User: The target is a DUF4307 domain-containing protein from Actinomycetota, possibly just one domain of it, and the binder is a nanobody.

Target sequence: MSDEFSYNQRYGIRRRRGWVAPAIFFAITGTTWLVWTGLHHSNPPIRYSLISYSITSEQEISLRYSVVRQDKDASIICVLIARDFDKNVVGQINDEIGPGLASFERTTAVKSRGPAVNADVISCRLK

Starting nanobody: QVQLQESGGGLVQAGGSLRLSCAASGNYYGNDPMGWYRQAPGKEREFVAAISYRGKTDYADSVKGRFTISRDNAKNTVYLQMNSLKPEDTAVYYCASQSLRYWGQGTQVTVSS

Predicted starting complex, target first:
């Protein structure tokens, strides 16, 4: 009797709800995928970069570098090197960094067995 | 050679406050992050608080809101203000650089109930 006219009213409501529900699902899944992909590709667990170095003696070079890490409660080891004029490695240390700040800069000395002209941080990894 | 000297420890009632100090001397590189660590008897050493040269801070969850770390770069001194102390805060407190290559000898903090 009048129940079929009620379907047209409900169809209008269903059209509104039917269209909104898939749109929300697509937005959530698409946003989740983009966030997940961005976090995995652009945010590695440990980021590091050289800031500067200064030659302090014929047997020592001072190195300043920055670290940004995701897990501030885990210890990391950064490998620091010193190179001579011929690009030979003349010094290397494992700089261990304990729990603490997630983002920081630090300075340390690398002892060398000959005159160093260059220093670098070549890797940082979880201990 | 870098030397770190802690001071300010002692016995305090629960709910009380202490302020620890850590003075650095010797051939110190000055702009390293510094931190406080603690070790209760029979437990492993745990992180308490850290501060960068520029004043960025972080805290363990167990002390957040009760402890405040600060530093005075002109004096090469780091402070830990400990408020609302609990018996579980009882430990030896160590000042250290974040590289863990430079440690103090520790200062005892005892919180009685």

What is the site like?

Advisor: It combines target strand residues, including Ser62, Arg64, Glu96, Ile97 and Phe104 to Thr107, with loops holding Lys72 and Gly98 to Leu101. Numbering is sequential along each chain, not by an antibody scheme. All structures and binding changes here are computed predictions, not observations.

User: What does Ser97Gln do to the nanobody?

Advisor: It ranks higher and becomes the current lead. The starting design cannot be placed reliably on the target, whereas Gln97, in CDR3, now grazes target Arg106. So light a contact hardly explains the gain.

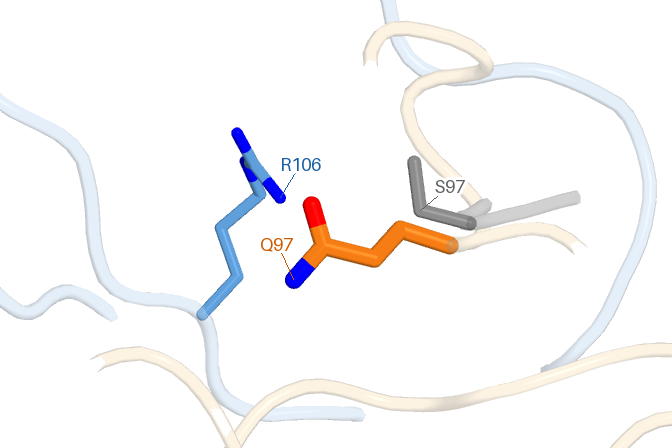
Ser97Gln beside target Arg106, with the old side chain gray, the new one orange and target residues blue. Each close-up shows one of several predicted models, with close polar atoms joined by dashes; some don't hold up in repeat predictions, and the text doesn't count them.

User: And Pro33Arg + Ile51Val?

Advisor: Predicted binding is much weaker, so the lead stays. Pro33 in CDR1 rests against target Leu101 and Phe104, and Ile51 in CDR2 skims Leu101; the variant has no dependable placement. A long, charged arginine probably suits that hydrophobic patch poorly, though the mutations are not separated.

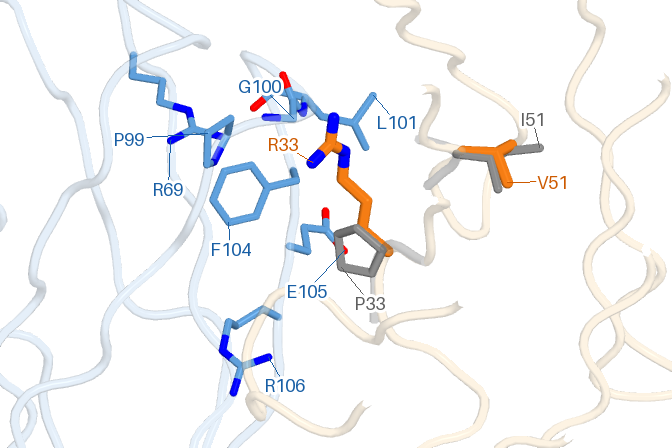
Pro33Arg + Ile51Val laid onto the earlier design's pose, near target Leu101 and Phe104.

User: What about Ser52Asn + Leu100Pro?

Advisor: The pair is expected to enhance affinity, and both carry forward. CDR2 position 52 still only brushes target Leu101. In CDR3, Leu100 lies against target Gly98, while Pro100 meets Glu96 and Ile97. Binder Gln98 shifts from target Ile97 and Gly98 to Arg106, and binder Asp32 trades a salt bridge with Arg106 for a hydrogen bond to Thr107. Proline may reshape the loop, but neither mutation can take sole credit.

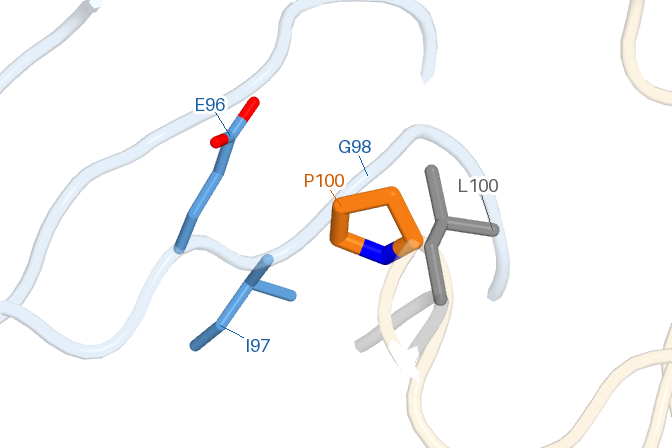
Leu100Pro with target Glu96, Ile97 and Gly98.

User: How does Tyr29Ser fare?

Advisor: It ranks far lower and is dropped. The CDR1 tyrosine leans on target Thr107, while serine only grazes Arg64. Binder Gln98 and Pro100 also lose their packing, suggesting that the large ring helps seat the whole nanobody.

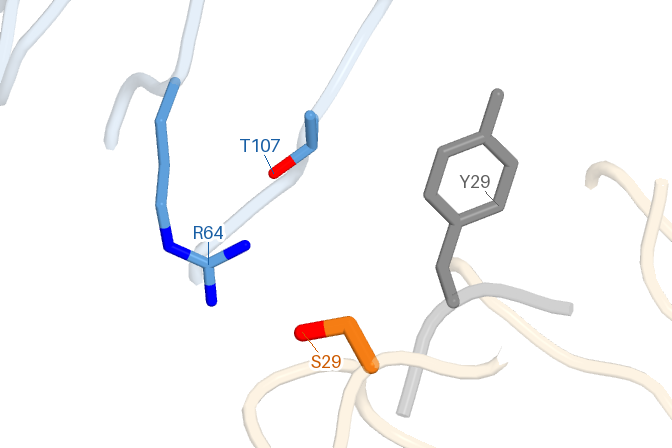
Tyr29Ser with target Arg64 and Thr107.

User: What happens with Pro100Leu + Arg101Ser?

Advisor: This design is far inferior by the score, leaving the lead unchanged. Leu100 keeps target Glu96 but exchanges Ile97 for Gly98. Arg101, also in CDR3, forms a salt bridge with target Asp95, despite sitting near the like-charged Arg106; serine holds no lasting contact. Losing that bridge is a plausible cost, though the mutations come together.

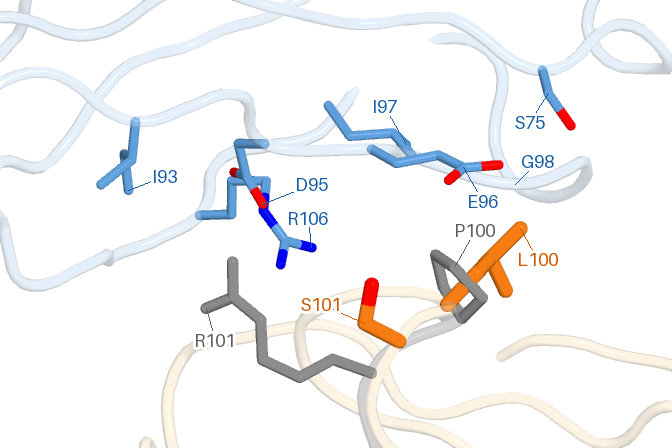
Pro100Leu + Arg101Ser near target Asp95, Glu96, Ile97 and Arg106.

User: And Ile51Val + Arg101Leu?

Advisor: They are predicted to diminish binding sharply and are discarded. The complex becomes too uncertain to read. Ile51 has only a faint contact with target Leu101 to lose, whereas leucine cannot replace Arg101's bridge to target Asp95, making that the likelier cause.

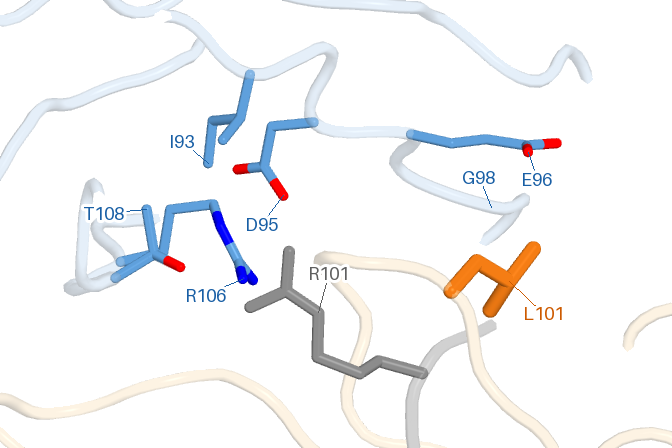
Arg101Leu near target Asp95, Glu96 and Arg106.

User: What does Asp32Asn do?

Advisor: It ranks about the same and is not adopted. This CDR1 aspartate forms a salt bridge with target Arg64 and touches Arg106 and Thr107. Neutral asparagine loses the bridge and some Thr107 contact, but keeps Arg106 and the hydrogen bond to Thr107's backbone. Binder Gln97 and Gln98 find new backbone bonds, which may compensate.

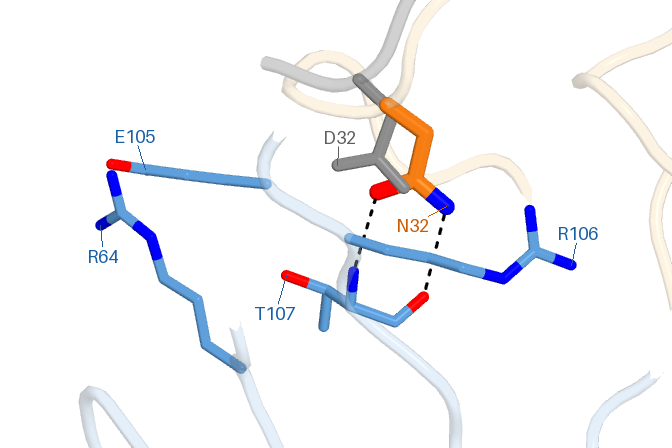
Asp32Asn with target Arg64, Arg106 and Thr107.

User: How about Pro100Met?

Advisor: Predicted binding is far weaker, so proline stays. Methionine leaves target Glu96 and Ile97 for Gly98, and binder Asn31 and Asp32 lose their links to target Arg64, despite some new contacts elsewhere. Giving up Glu96 may matter, as may the shift in CDR1.

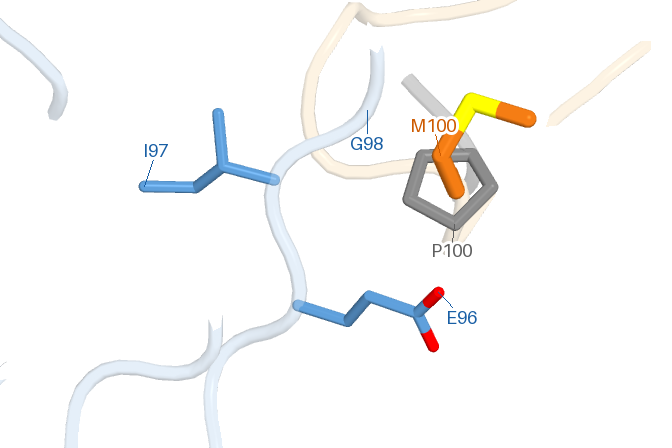
Pro100Met with target Glu96, Ile97 and Gly98.

User: What comes of Asn31Val + Ser99Asp?

Advisor: The design ranks much lower and is set aside. In the lead, Asn31 in CDR1 bonds to target Arg64 and Ser99 in CDR3 to target Gly98, both through their backbones. The variant has no trustworthy pose. New side chains could disturb those loop shapes, but the contacts do not show which mutation is responsible.

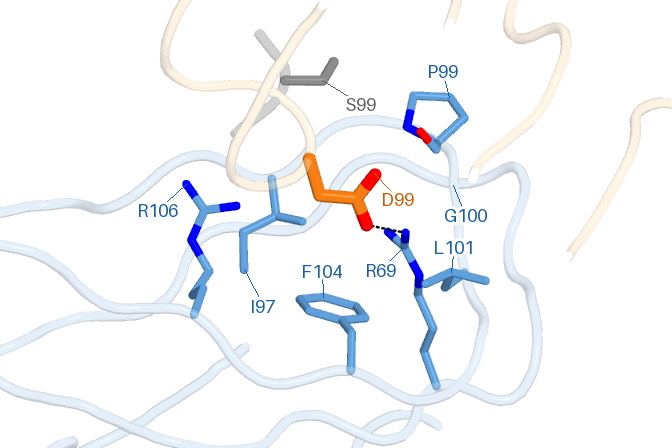
Ser99Asp near target Ile97, Pro99, Phe104 and Arg106.

User: And Gly30Arg + Tyr53Phe?

Advisor: This pair is superior by the score and becomes the current lead. CDR1 position 30 has no lasting target contact before or after, and removing the hydroxyl at CDR2 position 53 ends faint contacts with target Arg64 and Glu105. The contacts do not explain the gain.

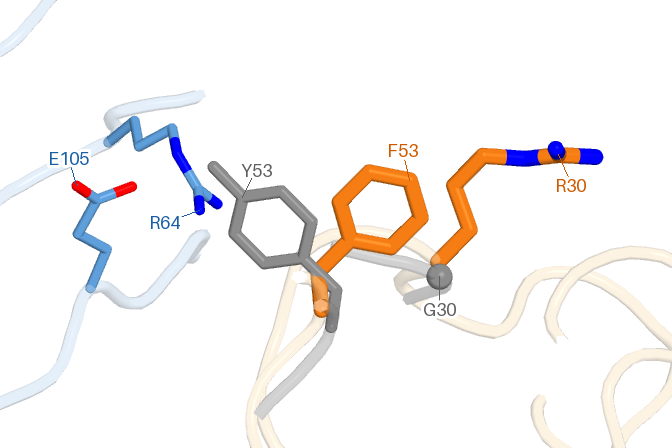
Gly30Arg + Tyr53Phe with target Arg64 and Glu105.

User: What about Asn52Leu + Pro100Glu?

Advisor: They are expected to reduce affinity greatly, and neither is kept. Asn52 skims target Leu101 and Pro100 sits against Glu96 and Ile97, but the variant cannot be placed with confidence. Glutamate beside target Glu96 could be repelled, although Leu52 may contribute too.

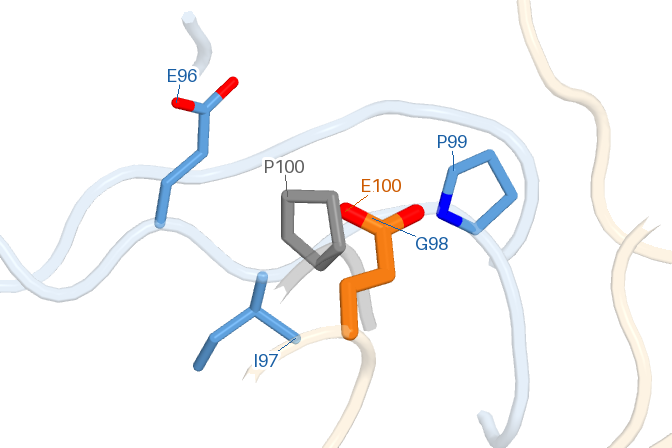
Pro100Glu near target Glu96, Ile97 and Gly98.

User: How does Ala50Val + Arg101Tyr compare?

Advisor: It ranks lower, so the lead holds. In CDR2, Val50 keeps alanine's contact with target Leu101 and adds Gly100. Tyr101 rests against target Glu96 and hydrogen-bonds to it, but the Asp95 salt bridge disappears, as do binder Gln98's packing against target Arg106 and bond to Thr107. A neutral hydrogen bond may be an incomplete substitute for the charge pair.

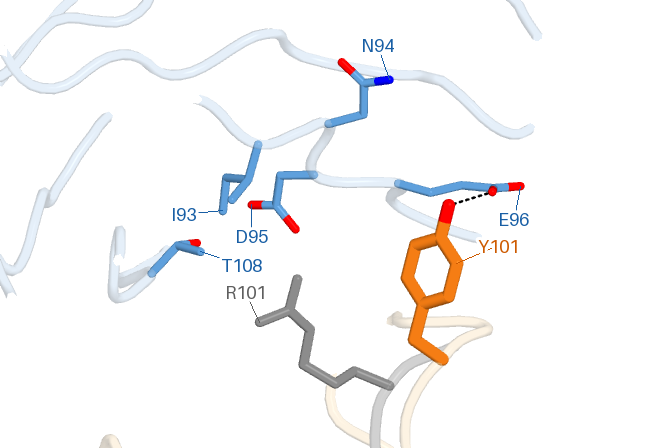
Arg101Tyr near target Asp95 and Glu96.

User: And Ala50Met + Gln98Val?

Advisor: Predicted binding is much weaker, and both are rejected. Ala50 nestles against target Leu101, while Gln98 in CDR3 contacts Arg106 and hydrogen-bonds to Thr107's backbone. No reliable pose remains. Methionine may crowd its spot, and valine lacks glutamine's hydrogen-bonding amide; either could be responsible.

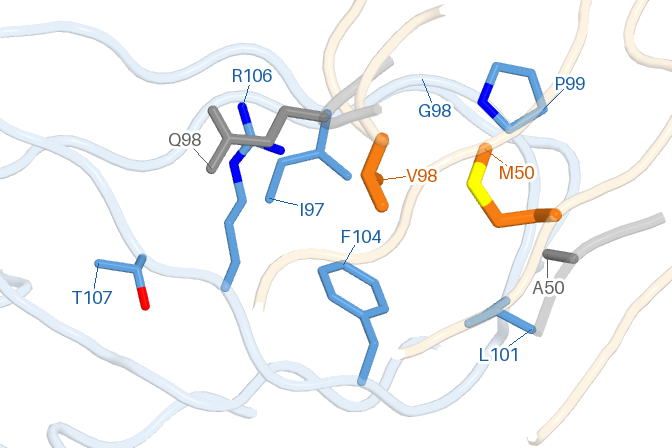
Ala50Met + Gln98Val near target Leu101, Arg106 and Thr107.

User: What does Pro33Leu + Gln98Ser do?

Advisor: It is far inferior by the score and goes no further. Its placement is unresolved. Leucine is hydrophobic but lacks the compact ring that Pro33 sets against target Leu101, and serine may be too short to reach target Thr107 as Gln98 does. Their effects cannot be told apart.

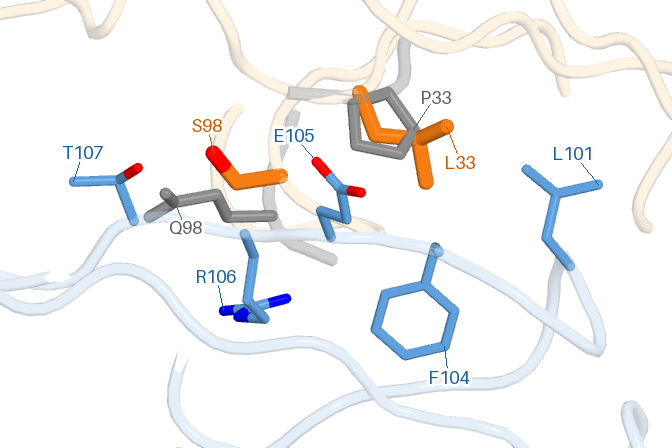
Pro33Leu + Gln98Ser near target Leu101, Arg106 and Thr107.

User: How about Asp58Gly + Ser99Val?

Advisor: The pair is predicted to diminish binding greatly, so the lead stands. Glycine removes CDR2's salt bridge and packing with target Lys72, and merely brushes Leu101. Val99 keeps its backbone bond to target Gly98 and adds contacts with Ile97, Phe104 and Arg106, while binder Asp32, Gln98 and Pro100 lose some packing. The additions apparently fail to offset the losses.

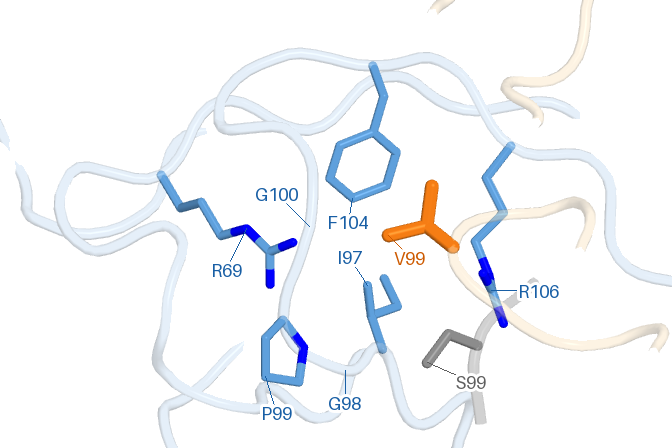
Ser99Val near target Ile97, Gly98, Phe104 and Arg106.

User: What does Asp32Asn do on the current lead?

Advisor: The ranking is essentially unchanged, and the lead stays. Asparagine again gives up the bridge to target Arg64 while holding Arg106 and the Thr107 backbone. Binder Asn31 switches from target Arg64 to Thr107. The negative charge appears dispensable.

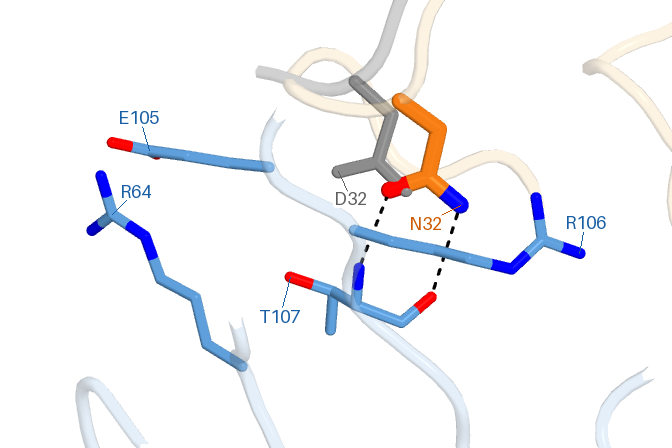
Asp32Asn beside target Arg64, Arg106 and Thr107.

User: And Asp32Asn + Pro100Leu?

Advisor: Predicted binding is about level, so neither is adopted. Asn32 behaves as before. Leu100 loses target Ile97 but keeps Glu96 and reaches Gly98 and Lys127. Leucine is thus tolerated in this background, which points toward Arg101Ser as the main cost in the earlier Pro100Leu pair.

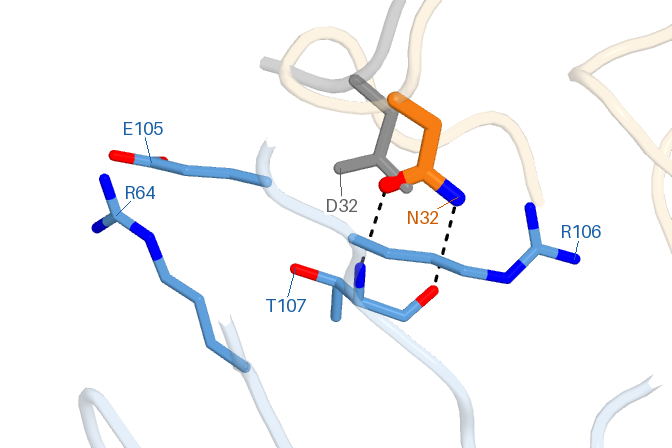
Asp32Asn with target Arg64, Glu105, Arg106 and Thr107.

User: What about Asp32Asn + Thr57His?

Advisor: Together they are predicted to boost binding, giving a new lead. Asn32 again drops target Arg64 and keeps Arg106 and Thr107, while His57 in CDR2 only skims Leu101, as threonine does. Binder Tyr29 gains a hydrogen bond to target Ser62, Asn31 one to Thr107, and Pro33 meets Phe104. Since Asp32Asn alone is neutral, histidine or the combination probably helps, though His57's own contact does not show how.

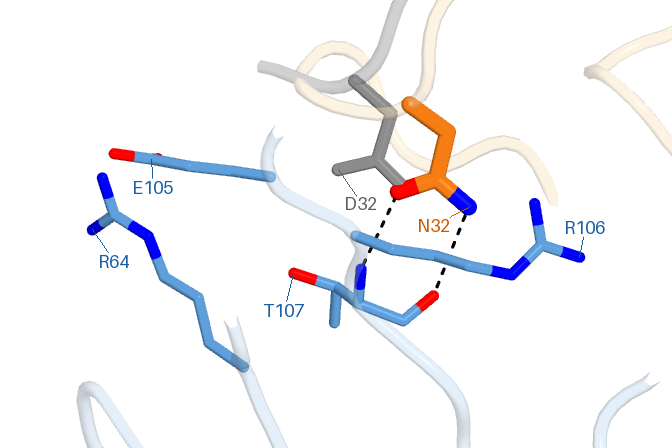
Asp32Asn near target Arg64, Arg106 and Thr107.

User: Which design is best overall?

Advisor: That one, carrying Gly30Arg + Asp32Asn + Ser52Asn + Tyr53Phe + Thr57His + Ser97Gln + Leu100Pro. It ranks far higher than the start, with a confidently predicted interface.

Final nanobody: QVQLQESGGGLVQAGGSLRLSCAASGNYYRNNPMGWYRQAPGKEREFVAAINFRGKHDYADSVKGRFTISRDNAKNTVYLQMNSLKPEDTAVYYCAQQSPRYWGQGTQVTVSS

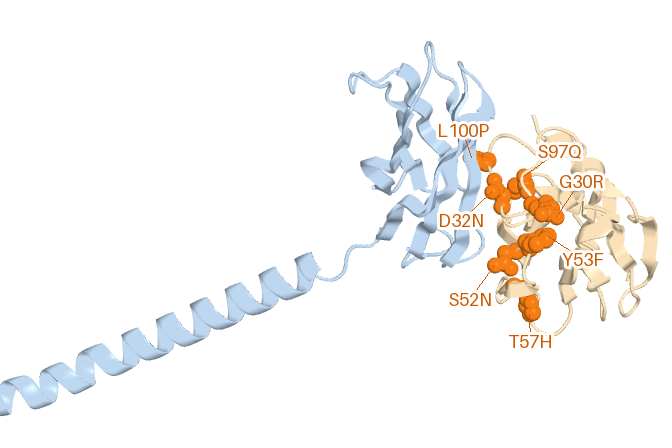
The final complex, with the target pale blue, the binder pale orange and side chains that differ from the start as orange spheres.

User: So what does this target want from a binder?

Advisor: The predictions favor a large aromatic side chain at binder position 29, against target Thr107, and hydrogen-bonding residues at 31 and 32, with asparagine or aspartate serving at 32. Compact Pro33 and Ala50, with framework Tyr37 and Phe47, cover the target's Pro99 to Leu101 loop and Phe104.

In CDR3, they favor glutamine at 97 and 98, bonding to target Arg106 and the Gly98 to Leu101 loop, and proline, or in some backgrounds leucine, at 100 against target Glu96. Charge pairs appear to flank this core: binder Asp58 with target Lys72, and binder Arg101 with target Asp95 or, in the final design, Glu96.

The predictions argue against a small residue at 29 or methionine at 100. Less certainly, since these mutations come in pairs, they disfavor replacing Pro33, Gln98 or Ser99, enlarging Ala50, placing an acid at 100, or removing the charge at 58 or 101.